Nanobody replacements against a bacterial carrier domain-containing protein

The starting design is a 125-residue nanobody that sits against helices and loops of its target, a bacterial carrier domain-containing protein. All structures and effects here come from computation, not experiment.

Target sequence: MRWATLTSRSGDGSLTAIRLEPEAIAKALATFINATIMARGHPVQPDDDLELAGLDSMALLKILLFIEAEYGFWMPDEDLVEGNIRTARALARYVSGRRSEP

Starting nanobody: EVQLVESGGGLVQPGGSLRLSCAASGVTFFVIRMGWFRQAPGKGREFVATHIRGFLSLRTNYADSVKGRFTISRDNAGNSVYLQMNSLRAEDTAVYYCLFEAYSPSDVDGTVEYWGQGTQVTVSS

A model of the two together, with the target as the first chain:
Amino acid sequence: MRWATLTSRSGDGSLTAIRLEPEAIAKALATFINATIMARGHPVQPDDDLELAGLDSMALLKILLFIEAEYGFWMPDEDLVEGNIRTARALARYVSGRRSEP
Amino acid sequence: EVQLVESGGGLVQPGGSLRLSCAASGVTFFVIRMGWFRQAPGKGREFVATHIRGFLSLRTNYADSVKGRFTISRDNAGNSVYLQMNSLRAEDTAVYYCLFEAYSPSDVDGTVEYWGQGTQVTVSS
Repeated sequence: MRWATLTSRSGDGSLTAIRLEPEAIAKALATFINATIMARGHPVQPDDDLELAGLDSMALLKILLFIEAEYGFWMPDEDLVEGNIRTARALARYVSGRRSEP
Repeated sequence: EVQLVESGGGLVQPGGSLRLSCAASGVTFFVIRMGWFRQAPGKGREFVATHIRGFLSLRTNYADSVKGRFTISRDNAGNSVYLQMNSLRAEDTAVYYCLFEAYSPSDVDGTVEYWGQGTQVTVSS
């Protein structure tokens, strides 16, 4: 069956698995933030504090919409806490862990 | 359609306490502000307290007349907001309205304000 073949395939290094590794997610988030939120500002790095970099509630909304579009889930409001959202790396660990849950 | 339902109002003696609740139903895209306003008879609606989302920080502001006596809070899911009112005084007598402000689904840069119908608080000997 073509659907089962497509969903069961893993390429060399599996592009889907690579895309869900924390470091790949952190790079994707930083790229998104720098392209759409910090377009004229100083670029953020994965470990930079996003609030101190000047991101506000609109920026948070855009990040949540990006995560939903790319990774398929909406972060619940109760998970919008320092340990999960302070940096692109923290967000990436959250997203990777969320996608790994049974 | 979003509806806000306040509860917890009533008659209380000076020095007493009340806890107001406001629950949103039919909600909601992304709520950025929750708050309480009040209107005494013959007066305009005045600010009491707000809880505002930044990126990480949640900010709380109070009218000077209620600082130290009132505490705003919210549930973790962000669908309910509360006002703990302690050391109540006669001048706190008013209809209390809750407010939710959310980013508009049709205009990311715009917001929509939702208001409750109000709950009466009466502080009287």

Residues are numbered sequentially along each chain, not by an antibody scheme. The binder's F30, in CDR1, rests on target S57, L60, L61 and L64. In CDR2, binder F55 nestles among target L50, L55, L60, I63 and I85, while binder L56 and S57 hydrogen-bond to target E51. The binder's framework R74 forms a salt bridge with target D77, and its CDR3 residue Y103 lies against target S57, M58 and L61. Each candidate makes replacements in the template, meaning the best design so far.

1. Q: Is L to F at position 56 predicted to be harmful or helpful? A: Helpful, apparently. This CDR2 residue keeps its backbone hydrogen bond to target E51 and its contact with E82 and I85, and trades V81 for D49 and R86. Binder G54 also gains a backbone bond to target S57. These shifts may explain the gain, and the candidate becomes the template.

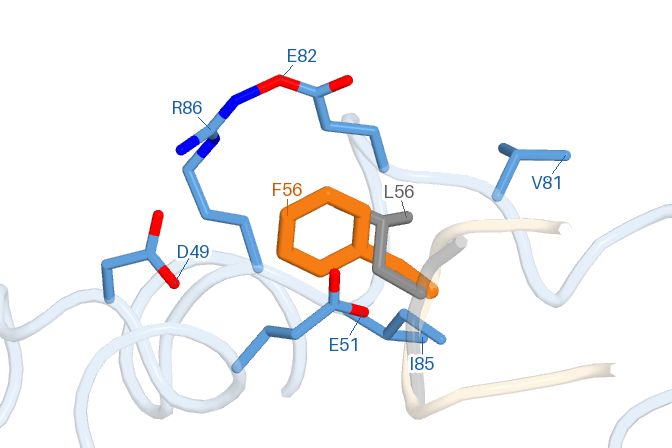
L to F at position 56 near target D49, E82, I85 and R86, with the old side chain gray, the new one orange and target residues blue. Dashes in these pictures mark polar contacts in a single prediction; the discussion ignores those that don't recur across predictions.

2. Q: With F to T at position 29 and S to R at position 57, is the binder predicted to become less sticky? A: Yes, less sticky. In CDR1, T29 loses a faint touch on target W74. In CDR2, R57 swaps serine's side-chain hydrogen bond to target E51 for a salt bridge. The contacts do not explain the decline, and neither replacement can be singled out.

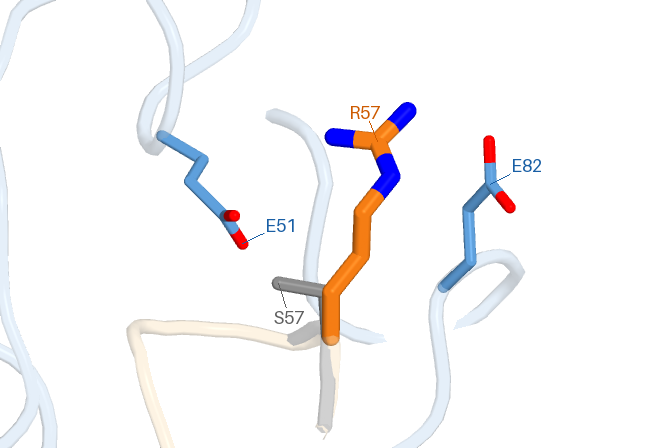
S to R at position 57, with target E51 and E82.

3. Q: Quick question: does F to L at position 55 make the modelled binder bind better? A: No, it binds far worse, and no reliable placement emerges. F55 fills a hydrophobic pocket formed by target L50, L55, L60, I63 and I85. Leucine is also greasy, but probably lacks the size and flat shape to anchor there.

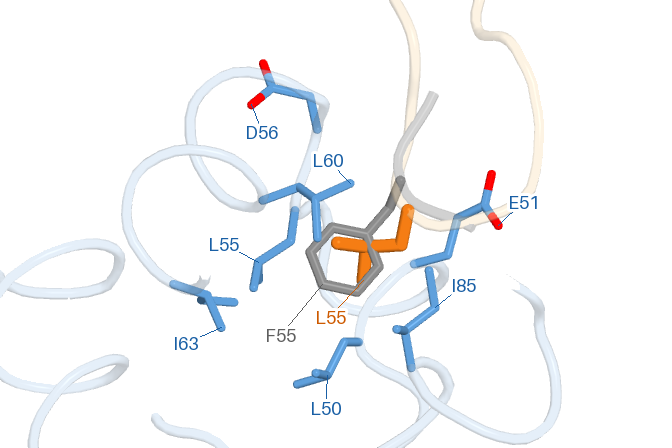
F to L at position 55, with target L50, L55, L60, I63 and I85.

4. Q: Does F to V at position 56 improve predicted binding? A: No, it's roughly neutral. Valine gives up target D49 but still touches E82, I85 and R86, suggesting that a ring is not essential here. The template keeps F56.

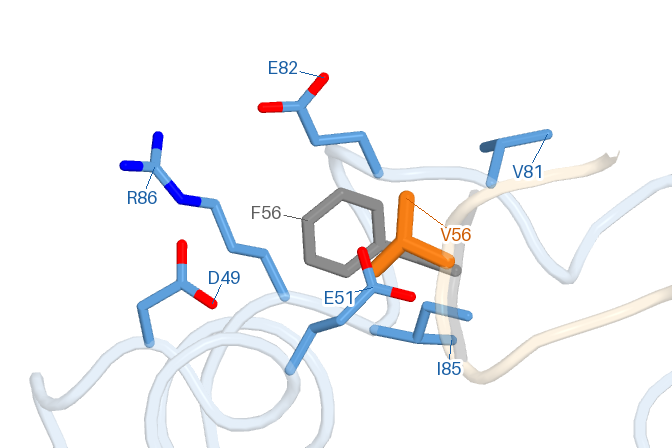
F to V at position 56, with target D49, E82, I85 and R86.

5. Q: Relative to the template, would F to Y at position 30 be expected to raise or lower binding? A: Lower it, most likely, and by a lot. Tyrosine keeps target L60, L61 and L64 and hydrogen-bonds to the backbone of target S57, but binder G54 loses its own bond to that residue. A hydroxyl may be costly on this oily patch, or may nudge the neighbouring loop.

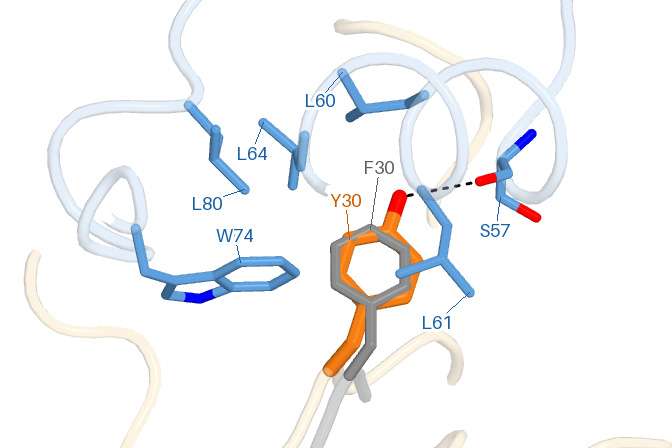
F to Y at position 30, with target S57, L60, L61 and L64.

6. Q: Is D to S at position 107 harmful or helpful in the prediction? A: Neither, apparently. This CDR3 position makes no lasting target contact with either side chain, so its charge seems to matter little. The template is unchanged.

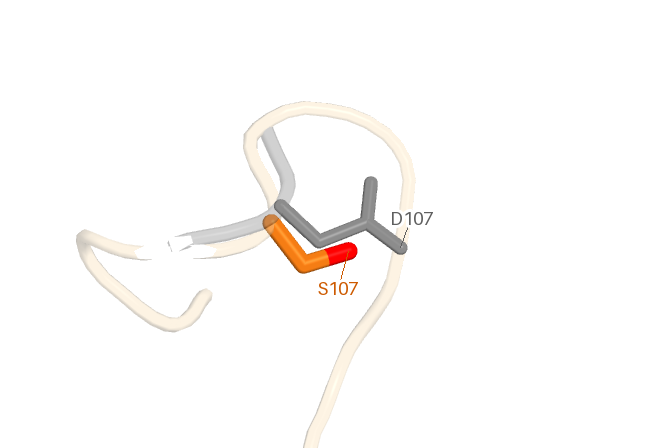
D to S at position 107, with no target residue close enough to draw.

7. Q: With F to G at position 56, does the modelled binder become less sticky? A: Yes, much less sticky. Glycine retains the backbone bond to target E51 but loses the packing against D49, E82, I85 and R86. Binder G54 and F55 lose backbone bonds too, suggesting that a side chain here both covers the target and steadies CDR2.

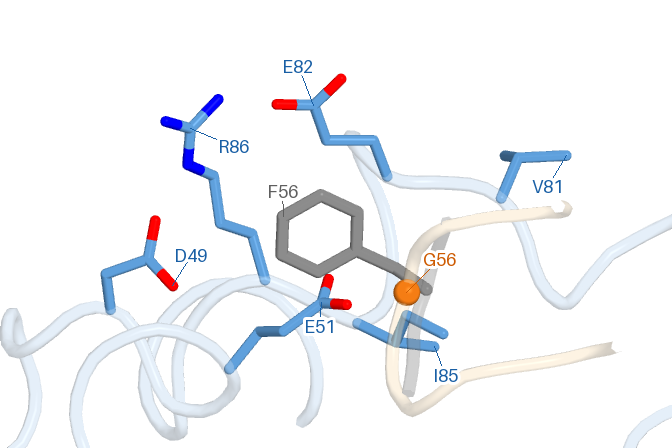
F to G at position 56, with target E51, E82, I85 and R86.

8. Q: Does R to D at position 53 make the binder bind better, computationally? A: No, far worse, with no dependable binding arrangement. R53, in CDR2, only grazes the target in this template, but lies near target D77 and pairs with it in several candidates. A negative charge here is probably repelled.

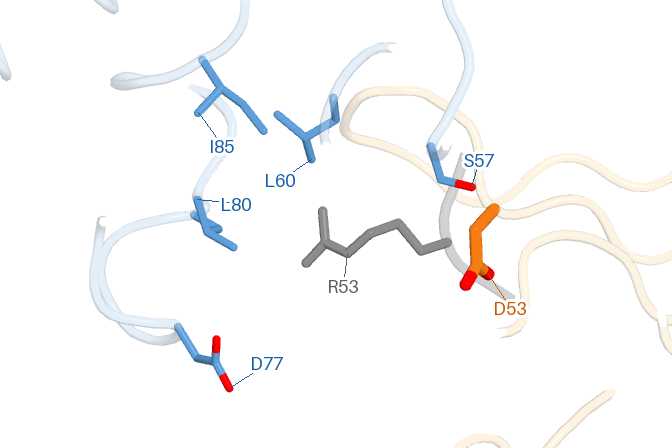
R to D at position 53, with target L60, D77 and L80.

9. Q: Do S to R at position 57 and Y to L at position 103 improve predicted binding? A: No, they make it much worse. R57 again forms a salt bridge with target E51. L103 still touches target S57, M58 and L61, but cannot make tyrosine's hydrogen bond to S57. That loss may matter, though R57 appears in candidate 2 as well and could share the blame.

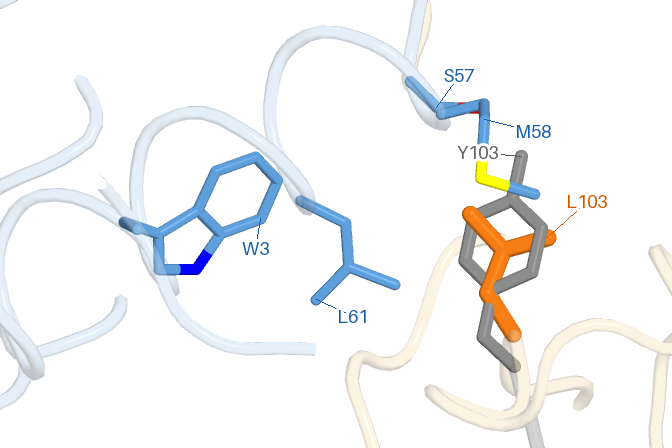
Y to L at position 103, with target S57, M58 and L61.

10. Q: Would G to S at position 54 be expected to raise or lower binding? A: Raise it, most likely. The backbone bond to target S57 persists, and neighbouring binder R53 now engages target D77 and L80. Serine may stiffen CDR2 in a useful shape, since the D77 salt bridge also appears in poorer candidates and cannot be the whole story. This becomes the template.

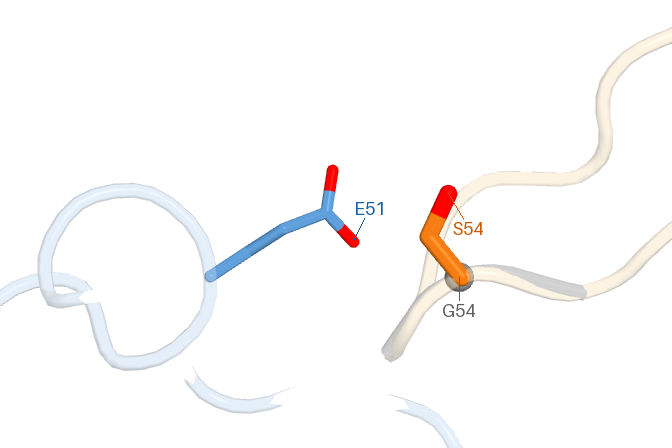
G to S at position 54, with target E51.

11. Q: Is P to L at position 105 predicted to be harmful or helpful? A: Neither, apparently. Both residues stay clear of the target at this point in CDR3, so the extra hydrophobic surface has no partner. The template retains proline.

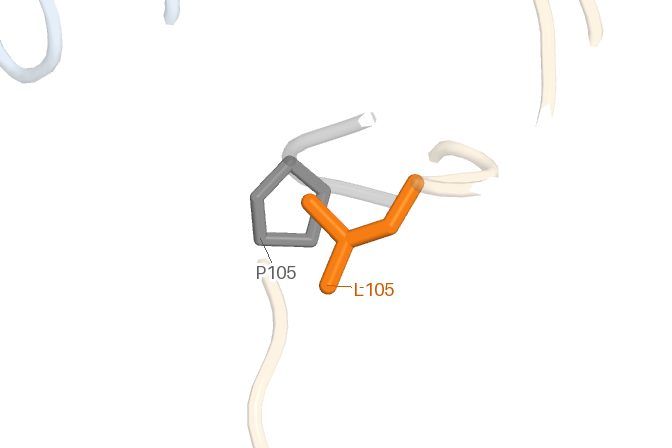
P to L at position 105, with no target residue near enough to show.

12. Q: With F to Y at position 56 and G to R at position 110, is the binder expected to become less sticky? A: No, it becomes stickier. Y56 preserves the ring's packing and adds a hydrogen bond to target D49, while binder F29 settles against target W74. Position 110, in CDR3, has no stable target contact before or after. Tyrosine offers the more visible explanation, but is not tested alone. Both replacements enter the template.

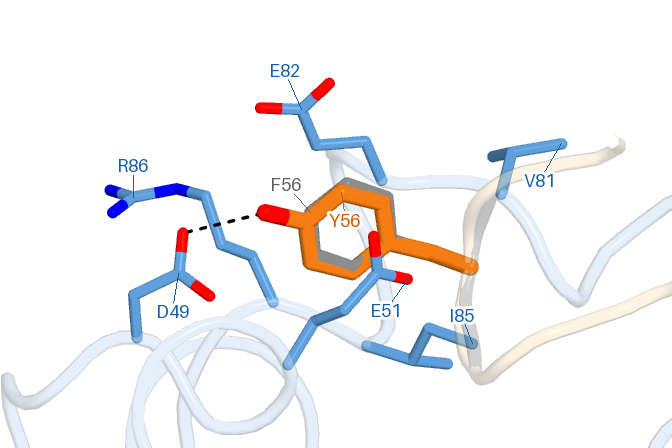
F to Y at position 56, with target D49, E51, I85 and R86.

13. Q: Does D to F at position 109 make the modelled binder bind better? A: No, binding stays about the same. Aspartate just brushes target M58, whereas phenylalanine lies against M58, L61 and K62. Binder R53 loses its salt bridge to target D77, perhaps offsetting the new CDR3 contact. The template keeps D109.

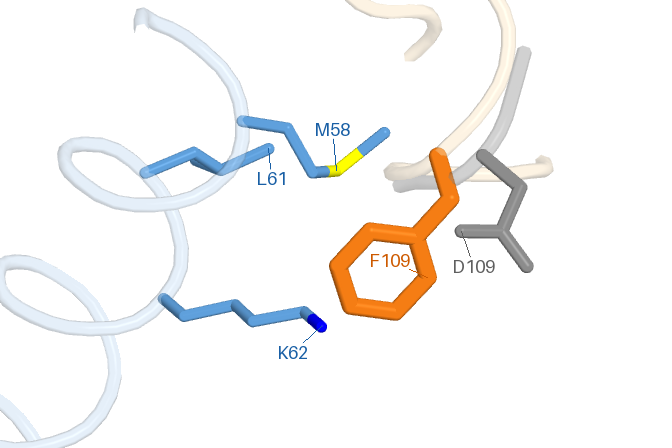
D to F at position 109, with target M58, L61 and K62.

14. Q: Do F to L at position 30 and D to F at position 109 improve predicted binding? A: No, the pair is roughly neutral and is not adopted. L30 holds target L60 and L61 but lets go of L64 and L80, and F109 touches only M58. Since F109 alone is also neutral, position 30 seems to tolerate a smaller nonpolar side chain.

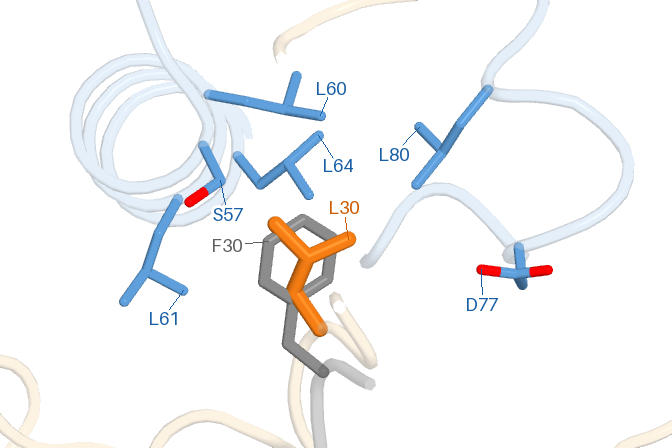
F to L at position 30, with target L60, L61, L64 and L80.

15. Q: Would Y to S at position 56 with Y to D at position 103 be expected to raise or lower binding? A: Lower it, most likely. S56 adds a hydrogen bond to target E51 but loses D49 and R86. D103 touches only target L61, abandoning the bonds to S57 and M58. New polar contacts elsewhere seem not to repay the loss of both rings, whose separate costs are unknown.

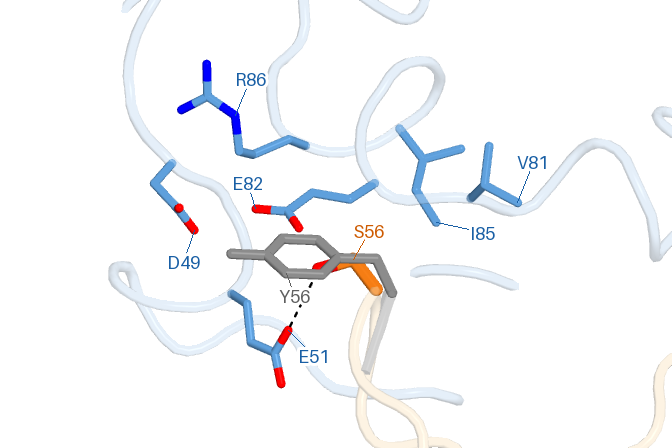
Y to S at position 56, with target D49, E51, I85 and R86.

16. Q: Are S to N at position 57 and V to T at position 108 harmful or helpful in the prediction? A: Neither, apparently. N57 hydrogen-bonds to target E51 much as serine does. In CDR3, T108 keeps target L61 but loses L65. These mild changes largely preserve the interface, and the template stands.

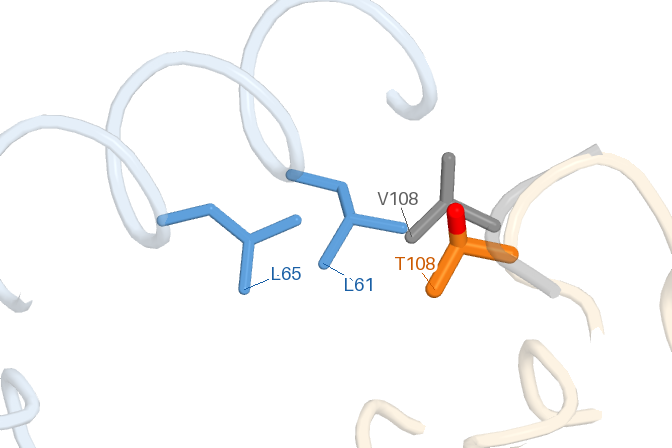
V to T at position 108, with target L61 and L65.

17. Q: With F to W at position 30 and D to F at position 109, is the binder predicted to become less sticky? A: Yes, less sticky. W30 spreads onto target S57 and W74, and F109 meets M58 and K62, but binder F29 loses target L61 and W74. With F109 neutral alone, tryptophan is the likelier cause, perhaps by crowding its neighbour.

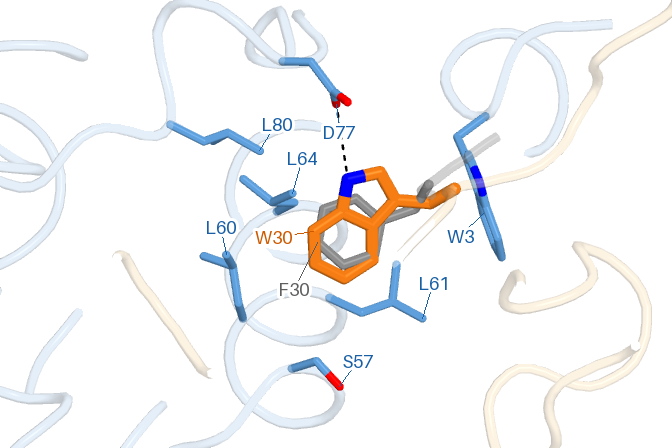
F to W at position 30, with target S57, L60, L61, L64 and L80.

18. Q: Does F to Y at position 55 make the modelled binder bind better? A: No, binding stays about the same. Tyrosine occupies the same pocket and hydrogen-bonds to the backbone of target I85, which may just repay the cost of burying its hydroxyl. The template keeps F55.

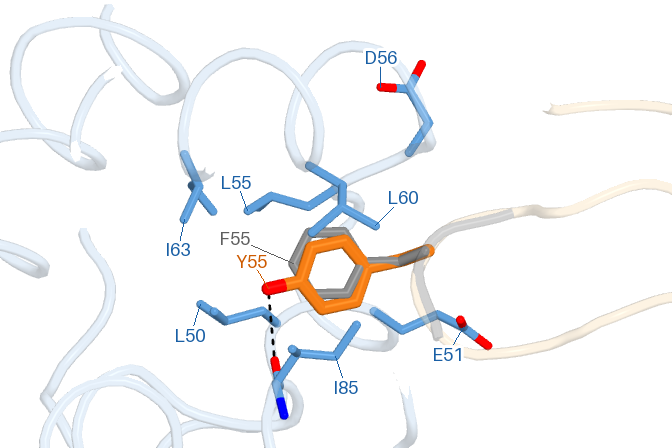
F to Y at position 55, with target L50, L55, L60, I63 and I85.

The best design overall is candidate 12, which has a confidently modelled interface and is predicted to bind far better than the start. It carries G to S at position 54, L to Y at position 56 and G to R at position 110.

Final nanobody: EVQLVESGGGLVQPGGSLRLSCAASGVTFFVIRMGWFRQAPGKGREFVATHIRSFYSLRTNYADSVKGRFTISRDNAGNSVYLQMNSLRAEDTAVYYCLFEAYSPSDVDRTVEYWGQGTQVTVSS

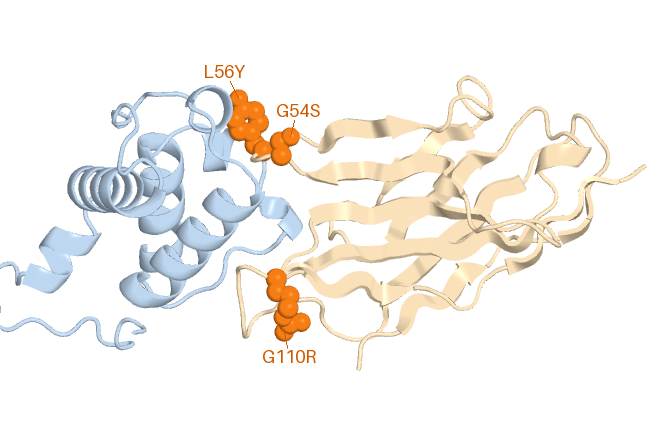
The whole final complex, with the target pale blue, the binder pale orange and side chains that differ from the start as orange spheres.

For this target, the predictions favor an interface centred on the binder's CDR2. Position 55 needs an aromatic ring, F or Y, for the hydrophobic pocket. Position 56 needs a side chain that covers target I85 and reaches R86: F and V serve, and Y, in the best design, also bonds to D49. Arginine suits position 53 near target D77, serine beats glycine at 54, and a small polar residue at 57 suits target E51. On the flanks, they favor nonpolar F or L at binder position 30 against the target's leucines, and keeping Y103.

The predictions argue against D at 53, L at 55, G at 56, and Y or probably W at 30. R at 57, T at 29, S at 56 and L or D at 103 are suspect, though seen only in pairs. The replacements tried at 105, 107 and 109 offer little, and extra contacts alone do not guarantee better predicted binding.